Client: The target is a bacterial cupin: MKKISVLALGETVFTKLDSRTFLPAMEGVGAAPVVGDFTKGAHGTLIRLDAGVRLPLHHYTAPLTGIVISGAVAHPVPGNAKTNDTLGPGDVFSFAKDEPHETNNMSDDEPALFFIFQDSPWVFELD

My starting antibody Fv, with heavy (HC) and light (LC) chains each numbered sequentially, is: VH: QVQLQESGPGLVKPSETLSLTCAVSGHPSLPVIEIGWIRQPPGRGLEWIGSIFNSGESNTNPSLKSRATISVDTSKNQFSLKLNSVTAADTAVYYCAREYPISGYFDYWGQGTLVTVSS VL: DIQLTQSPSFLSASVGDRVTIICRASQGIDDDLAWYQQKPGKAPKLLIYAADTLESGVPSRFSGSGSGTEFTLTISSLQPEDFATYYCQQYYDDPLTFGQGTKVEIK

The predicted pose of the binder on its target:
Amino acid sequence: MKKISVLALGETVFTKLDSRTFLPAMEGVGAAPVVGDFTKGAHGTLIRLDAGVRLPLHHYTAPLTGIVISGAVAHPVPGNAKTNDTLGPGDVFSFAKDEPHETNNMSDDEPALFFIFQDSPWVFELD
Amino acid sequence: QVQLQESGPGLVKPSETLSLTCAVSGHPSLPVIEIGWIRQPPGRGLEWIGSIFNSGESNTNPSLKSRATISVDTSKNQFSLKLNSVTAADTAVYYCAREYPISGYFDYWGQGTLVTVSS
Amino acid sequence: DIQLTQSPSFLSASVGDRVTIICRASQGIDDDLAWYQQKPGKAPKLLIYAADTLESGVPSRFSGSGSGTEFTLTISSLQPEDFATYYCQQYYDDPLTFGQGTKVEIK
């Protein structure tokens, strides 16, 4: 197993993006733990979408907040046209528990990177 | 709670293929699941065979890479191990275990299944 | 491959004794070491990960220490239920490897 750097709360530690290992979450999607344990509780996690990736309709079993770090991403919620906008660096998104949505990398040329956090384990279900 | 259950034939003839499955249940879908296969010959120590993510990406012990195939059927949440050309040396209890995805330790283990290679 | 060597391979101790098991790695592995307990006929059970972090539900008489190449599992006051074989495992680099085991008998 390759070494994975995870920040411990309450310690002064700096890490570089190029030292992170992205675990394979699903086709075209990588997940790099930053802080906490996303299998057990509260966490902060970097998500990378390969160019052109389209994720089918899904929902998270707990609220989720994220911020785009680089690239262009959209999270359409069916029936909510305000959620059709493409988000870029610095833009924030939030999902309520069980809110169905897609997740799309809107670029055919470059990956998208965003940070998510939850106060619960990272669990999703396809719709 | 997370449960892992190995299944497969307990007796395999020499030179044939050992084939096992591991069913994972007991929790909601996690986006990252990694399962390791570990074996233990009777009265002996533990040997890691390989690990696989639910994405299908895998890593196999180089000592077994020419004979071992680890795979996943994501629609069934079912993981598989095949080991070709078995000999008596492959007689062991075979475990599947959940590998902690951030590290490489195993926090939940199946009960294990004994596979005997009889000549 | 990273080889782990445990000392001793076998030990006999009385209830209440402090027991120490050593695991040595053939190269530095930071703190990427786990300890398991295995009772006859059962699967291994995780005790400690990250060299010194106790898994939830494991009695506090178990503790771990070390980094780099030398690691120690300690049982501060041996209980009758601690009769088992103990294994260390490194997860610093593939292939993942285990120590050869230490069998602890109560006597």
């Amino acid at each position: 197993m390759k070494k994975i750097s995870v920040l411990a709360l309450g310690e002064t530690v700096f890490t570089k993006l190029d030292s992170r290992t992205f675990l394979p979450a699903m086709e075209g999607v990588g997940a790099a733990p930053v802080v906490g344990d996303f299998t057990k509780g509260a966490h902060g996690t970097l998500i990378r979408l390969d160019a052109g990736v389209r994720l089918p309709l899904h929902h998270y079993t707990a609220p989720l907040t994220g911020i785009v770090i680089s690239g262009a991403v959209a999270h359409p919620v069916p029936g909510n046209a305000k959620t059709n906008d493409t988000l870029g660096p610095g833009d924030v998104f939030s999902f309520a528990k069980d809110e169905p949505h897609e997740t799309n990398n809107m670029s055919d040329d470059e990956p998208a990177l965003f940070f998510i956090f939850q106060d619960s384990p990272w669990v999703f279900e396809l719709d | 709670q997370v449960q892992l259950q190995e299944s497969g034939p307990g007796l395999v003839k020499p030179s044939e293929t050992l084939s096992l499955t591991c069913a994972v249940s007991g929790h909601p879908s996690l986006p990252v699941i990694e399962i390791g296969w570990i074996r233990q010959p009777p009265g002996r120590g533990l040997e890691w065979i390989g690990s696989i993510f639910n994405s299908g990406e895998s890593n196999t012990n180089p000592s077994l890479k020419s004979r071992a195939t680890i795979s996943v059927d994501t629609s069934k949440n079912q993981f598989s191990l095949k080991l070709n050309s078995v000999t008596a040396a492959d007689t062991a209890v075979y475990y599947c275990a959940r590998e902690y995805p951030i590290s490489g330790y195993f926090d939940y283990w199946g009960q294990g299944t004994l596979v005997t290679v009889s000549s | 491959d990273i080889q782990l060597t445990q000392s001793p391979s076998f030990l006999s101790a009385s209830v209440g004794d402090r027991v120490t098991i050593i695991c040595r790695a053939s190269q530095g592995i930071d703190d990427d070491l786990a300890w398991y307990q295995q009772k006859p006929g059962k699967a291994p059970k995780l005790l400690i990960y990250a060299a010194d972090t106790l898994e939830s539900g494991v009695p506090s008489r178990f503790s771990g220490s070390g980094s780099g190449t030398e690691f120690t599992l300690t049982i501060s006051s041996l209980q009758p239920e601690d009769f088992a074989t103990y294994y260390c495992q490194q997860y610093y680099d593939d292939p993942l490897t285990f120590g050869q085991g230490t069998k602890v008998e109560i006597k």

Consultant: Every structure and binding outcome here is computed rather than measured.

Client: The first step combines HC P101V, HC I102K, LC D30Y and LC Y92M. HC P101 touches target T39, HC I102 meets target I4 and P33, LC D30 salt-bridges target K3, and LC Y92 grazes target M1. Does this favour binding or disfavour it?

Consultant: It strongly disfavours predicted binding, leaving no reliable pose. Charging a hydrophobic contact and removing a salt bridge may both hurt.

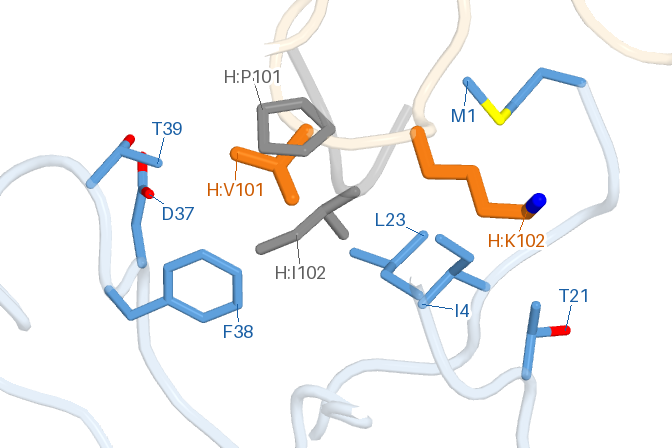
HC I102K and P101V are overlaid on the earlier pose near target I4 and T39, with old side chains gray, new ones orange and target residues blue. These views use one predicted model apiece and draw its polar contacts as dashes; only those that persist from model to model count as bonds in the text.

Client: Next come HC P28Y, E34Y, E57F and E99I. HC P28 touches target V123 and HC E57 touches target P24; the others lack steady contacts. Is binding diminished?

Consultant: Yes, greatly, in the prediction. No dependable pose emerges, and the mutations' individual effects can't be separated.

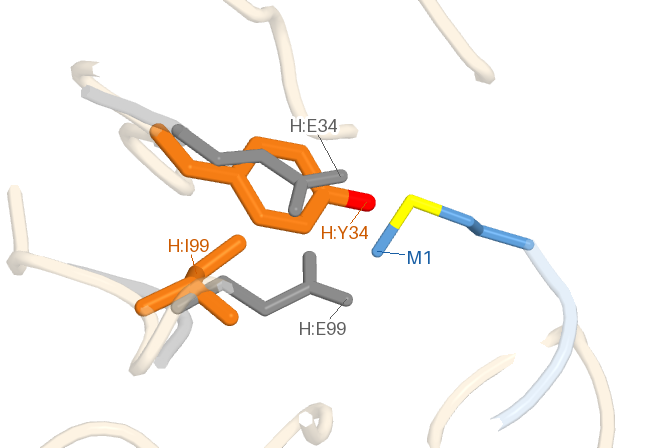
HC E34Y and E99I appear with target M1.

Client: Should I prioritize HC L30I, P31F, V32L and E99Q? HC L30 brushes target W122 and V123, HC P31 meets target W122 and F124, and HC V32 meets target L23, A25 and F38. HC E99 has no steady partner.

Consultant: No, deprioritize them; predicted binding falls. The pose is uncertain, so contacts can't explain why.

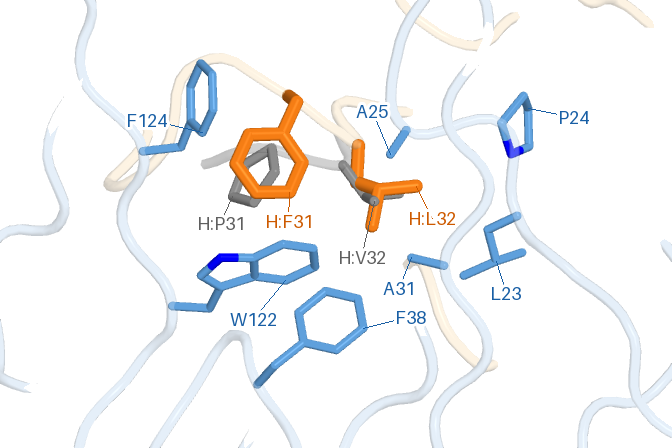
HC V32L and P31F appear with target L23, F38 and W122.

Client: HC F53 rests against target L23 and P24. Would HC F53R compromise the binder's hold?

Consultant: Yes, it is predicted to compromise it severely, with no clear placement. Flexible, charged arginine probably suits this nonpolar patch less than a flat ring does.

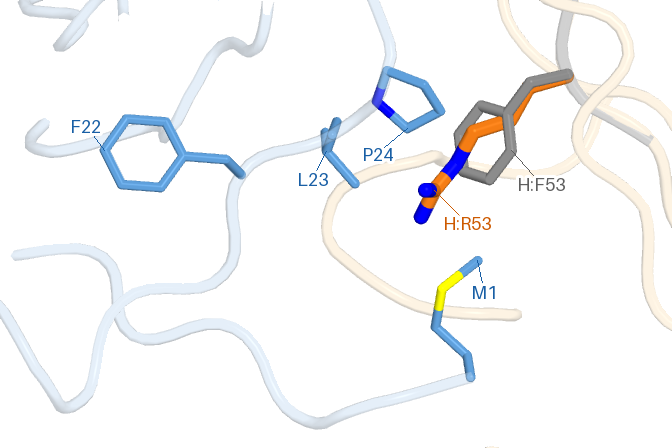
HC F53R is overlaid on the earlier pose beside target L23 and P24.

Client: Consider HC P31Q, HC Y100R, HC P101R and LC D93E. The prolines touch target W122, F124 and T39, HC Y100 hydrogen-bonds to target D37, and LC D93 skims target M1. Are these worth keeping?

Consultant: No, modelled binding declines sharply and the pose is unresolved. Adjacent arginines may be hard to accommodate, even near acidic target D37.

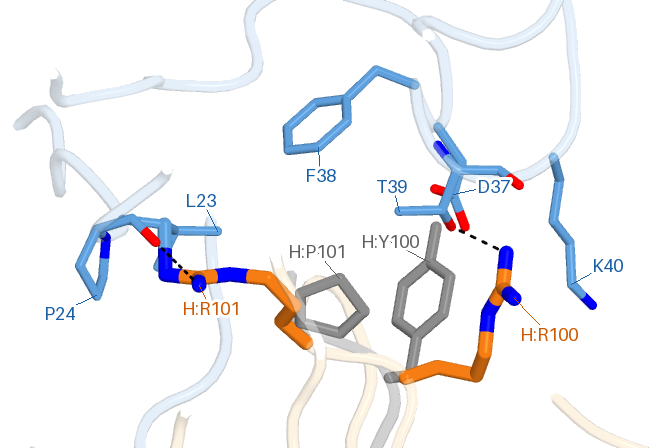
HC P101R and Y100R appear with target D37, T39 and K40.

Client: What about HC P28I, P31F, E34L and F53L? The prolines cover target W122 through F124, HC F53 meets target L23 and P24, and HC E34 has no lasting contact. Is binding favoured?

Consultant: It is predicted to be disfavoured. Without a trustworthy pose, the lost ring at HC 53 is only a suspect.

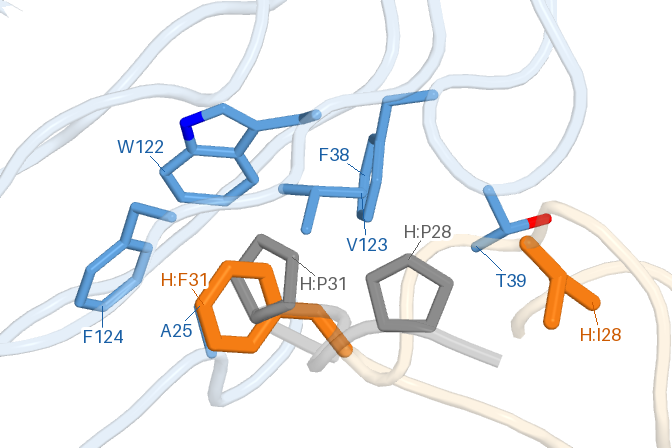
HC P31F and P28I appear with target W122, V123 and F124.

Client: Is binding diminished by HC F53L alone, at that contact with target L23 and P24?

Consultant: Yes, computed binding is greatly diminished, with no convincing pose. Leucine is also nonpolar, so the ring's shape or aromatic character seems to matter.

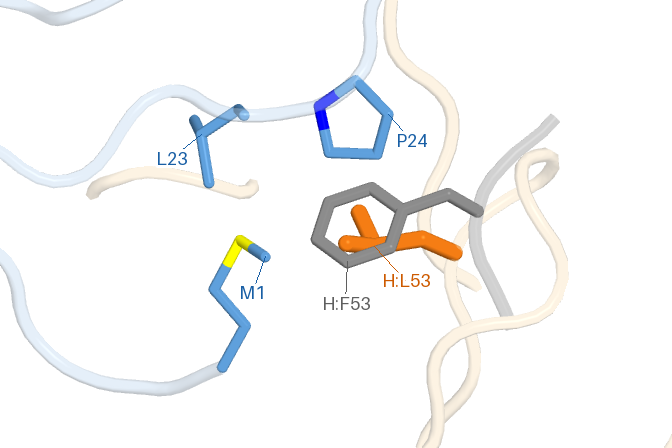
HC F53L appears with target L23 and P24.

Client: Should I prioritize HC F53P, HC E57R, HC S103R and LC L96N? The first two positions share target P24; the others make no steady contact.

Consultant: No, expected binding falls steeply, and placement is uncertain. Removing HC F53 could suffice, though the other mutations may contribute.

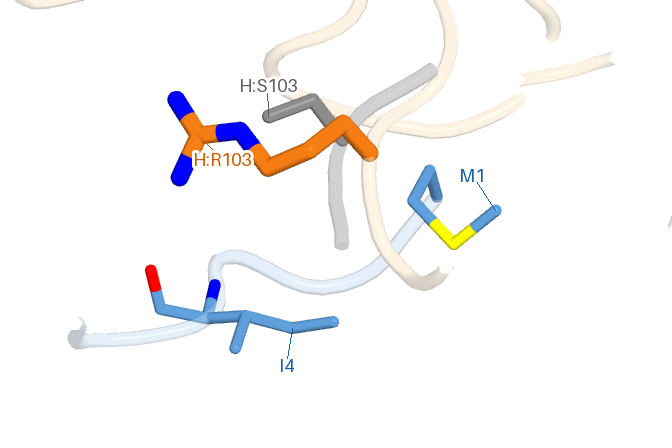
HC S103R is overlaid on the earlier pose near target M1 and I4.

Client: Would HC P31F alone, replacing the proline against target W122 and F124, compromise the hold?

Consultant: Unlikely; the predicted hold stays about the same. Phenylalanine keeps those partners and reaches target M26 and Y60, while HC S29 gains packing against target F124. There is apparently room for a ring, but extra contacts bring no clear benefit, so it isn't carried forward.

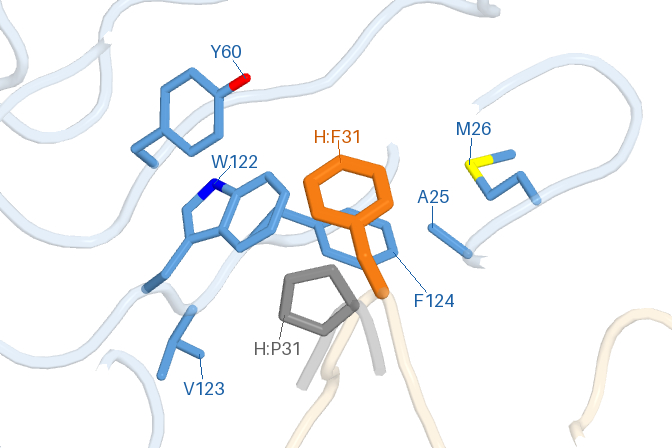
HC P31F appears with target M26, Y60, W122 and F124.

Client: Are HC F53A, HC Y100L, HC G104H and LC E55S worth keeping? HC F53 touches target L23 and P24, and HC Y100 bonds to target D37; the others lack steady partners.

Consultant: No, predicted binding declines heavily, without a reliable pose. Losing both ring packing and a hydrogen bond is a plausible cause.

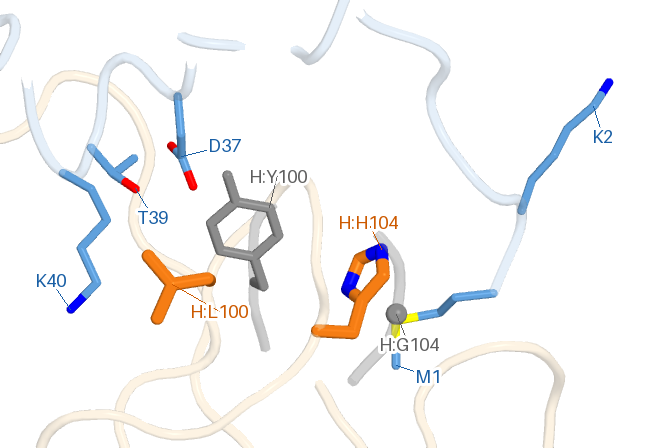
HC Y100L and G104H appear with target D37, T39 and K40.

Client: LC D94 hydrogen-bonds to the backbone of target M1. Does LC D94Y favour binding or disfavour it?

Consultant: Neither, the prediction suggests. Tyrosine lies against target M1 instead, and LC E55 gains a salt bridge to target K40, perhaps offsetting the lost bond. The starting sequence remains the best design so far.

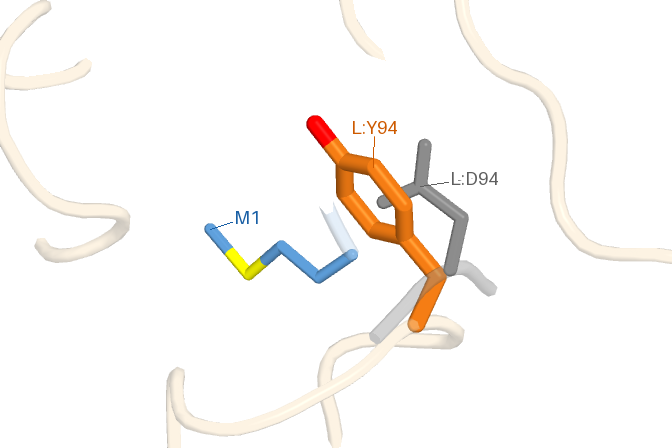
LC D94Y appears with target M1.

Client: The next step is HC P28L, P31F, E57K and Y105L. The prolines contact target W122 through F124, HC E57 meets target P24, and HC Y105 grazes target K40. Is binding diminished?

Consultant: Yes, modelled binding is diminished, and the pose is unclear. Loosening a proline-braced loop or reversing a charge might be responsible.

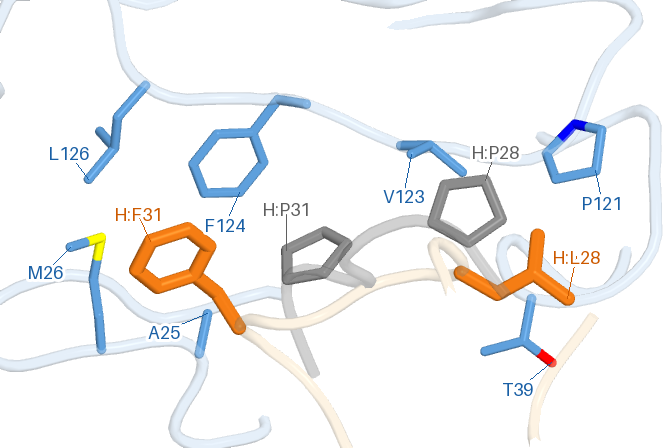
HC P31F and P28L appear with target M26, V123 and F124.

Client: HC Y100 both leans on and hydrogen-bonds to target D37. Should I prioritize HC Y100H?

Consultant: Yes, prioritize it; predicted binding rises greatly, making this the best design so far. Histidine hydrogen-bonds to target D37 and T39, while LC Y49 settles against target K40 and LC D94 against target M1. A compact ring whose nitrogens can donate and accept hydrogen bonds probably fits this polar loop better.

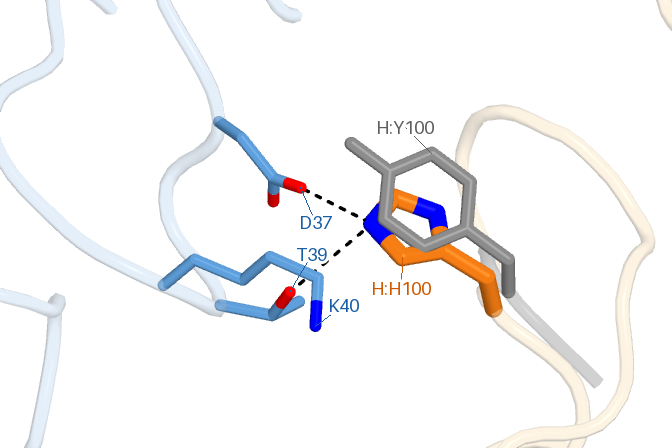
HC Y100H appears with target D37, T39 and K40.

Client: On that design, HC P101 touches target T39. Would HC P101W be worth keeping?

Consultant: No, computed binding declines sharply. Tryptophan contacts target L23, P33, F38 and T39 and hydrogen-bonds to target D37. HC E34 and E99 gain salt bridges to target K2, and HC N54 bonds to target A25's backbone. However, HC V32 and F53 lose target L23, and HC I102 loses target F38. The bulky ring may displace its neighbours, or the loop may need proline's rigidity.

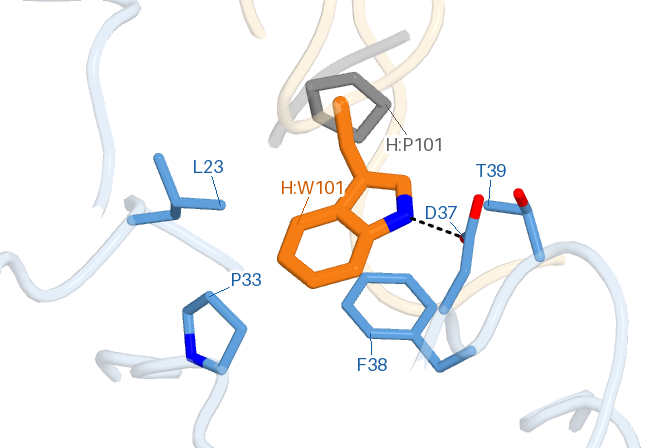
HC P101W appears with target L23, P33, D37 and F38.

Client: Returning to the HC Y100H design, consider HC L30E, P31F, V32L and S55E. HC L30 and P31 border target W122 through F124, HC V32 meets target L23, A25 and F38, and HC S55 touches target P24. Does this favour binding?

Consultant: It strongly favours predicted binding, and all four are kept. HC E30 pairs backbone to backbone with target F124, lies along target E125 and L126, and hydrogen-bonds to the latter's backbone. HC F31 covers target A25, M26, W122 and F124; HC L32 adds target W122, and HC E55 adds target M26.

Nearby, HC S29 gains target V123 but loses its backbone-to-backbone bond with target F124. HC P101 gains target F38, and HC F53 loses target L23.

The first HC loop probably fits the target's terminal strand and hydrophobic patch more closely. No single mutation earns the credit: HC P31F alone changes little, and it accompanies HC V32L in an unfavourable combination too.

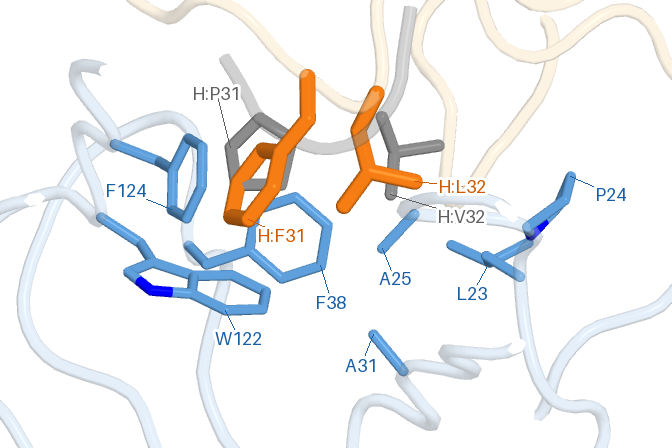
HC V32L and P31F appear with target A25, F38, W122 and F124.

Client: Which design is best overall?

Consultant: The predictions favour the one carrying HC L30E, P31F, V32L, S55E and Y100H: VH: QVQLQESGPGLVKPSETLSLTCAVSGHPSEFLIEIGWIRQPPGRGLEWIGSIFNEGESNTNPSLKSRATISVDTSKNQFSLKLNSVTAADTAVYYCAREHPISGYFDYWGQGTLVTVSS VL: DIQLTQSPSFLSASVGDRVTIICRASQGIDDDLAWYQQKPGKAPKLLIYAADTLESGVPSRFSGSGSGTEFTLTISSLQPEDFATYYCQQYYDDPLTFGQGTKVEIK

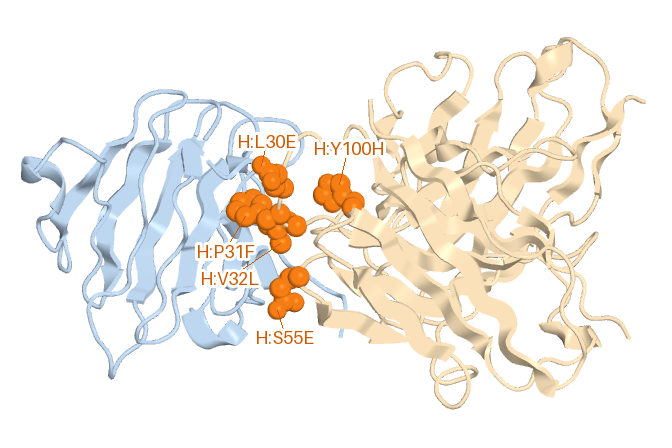
The whole complex shows the target in pale blue, the binder in pale orange and mutated side chains as orange spheres.

Client: What does this target want from a binder?

Consultant: The predictions favour a compact polar ring, histidine, at HC 100 against target D37 and T39, and phenylalanine at HC 53 against target P24. As a group, they favour hydrophobic side chains at HC 31 and 32 around target A25 and W122, with glutamates at HC 30 and 55.

Nonpolar HC I102 against target I4 and P33, and acidic LC D30 and D32 beside target K3, also support the modelled interface, though no step isolates them. Avoid arginine or leucine at HC 53 and bulk in place of HC P101, and don't assume that more contacts mean stronger predicted binding.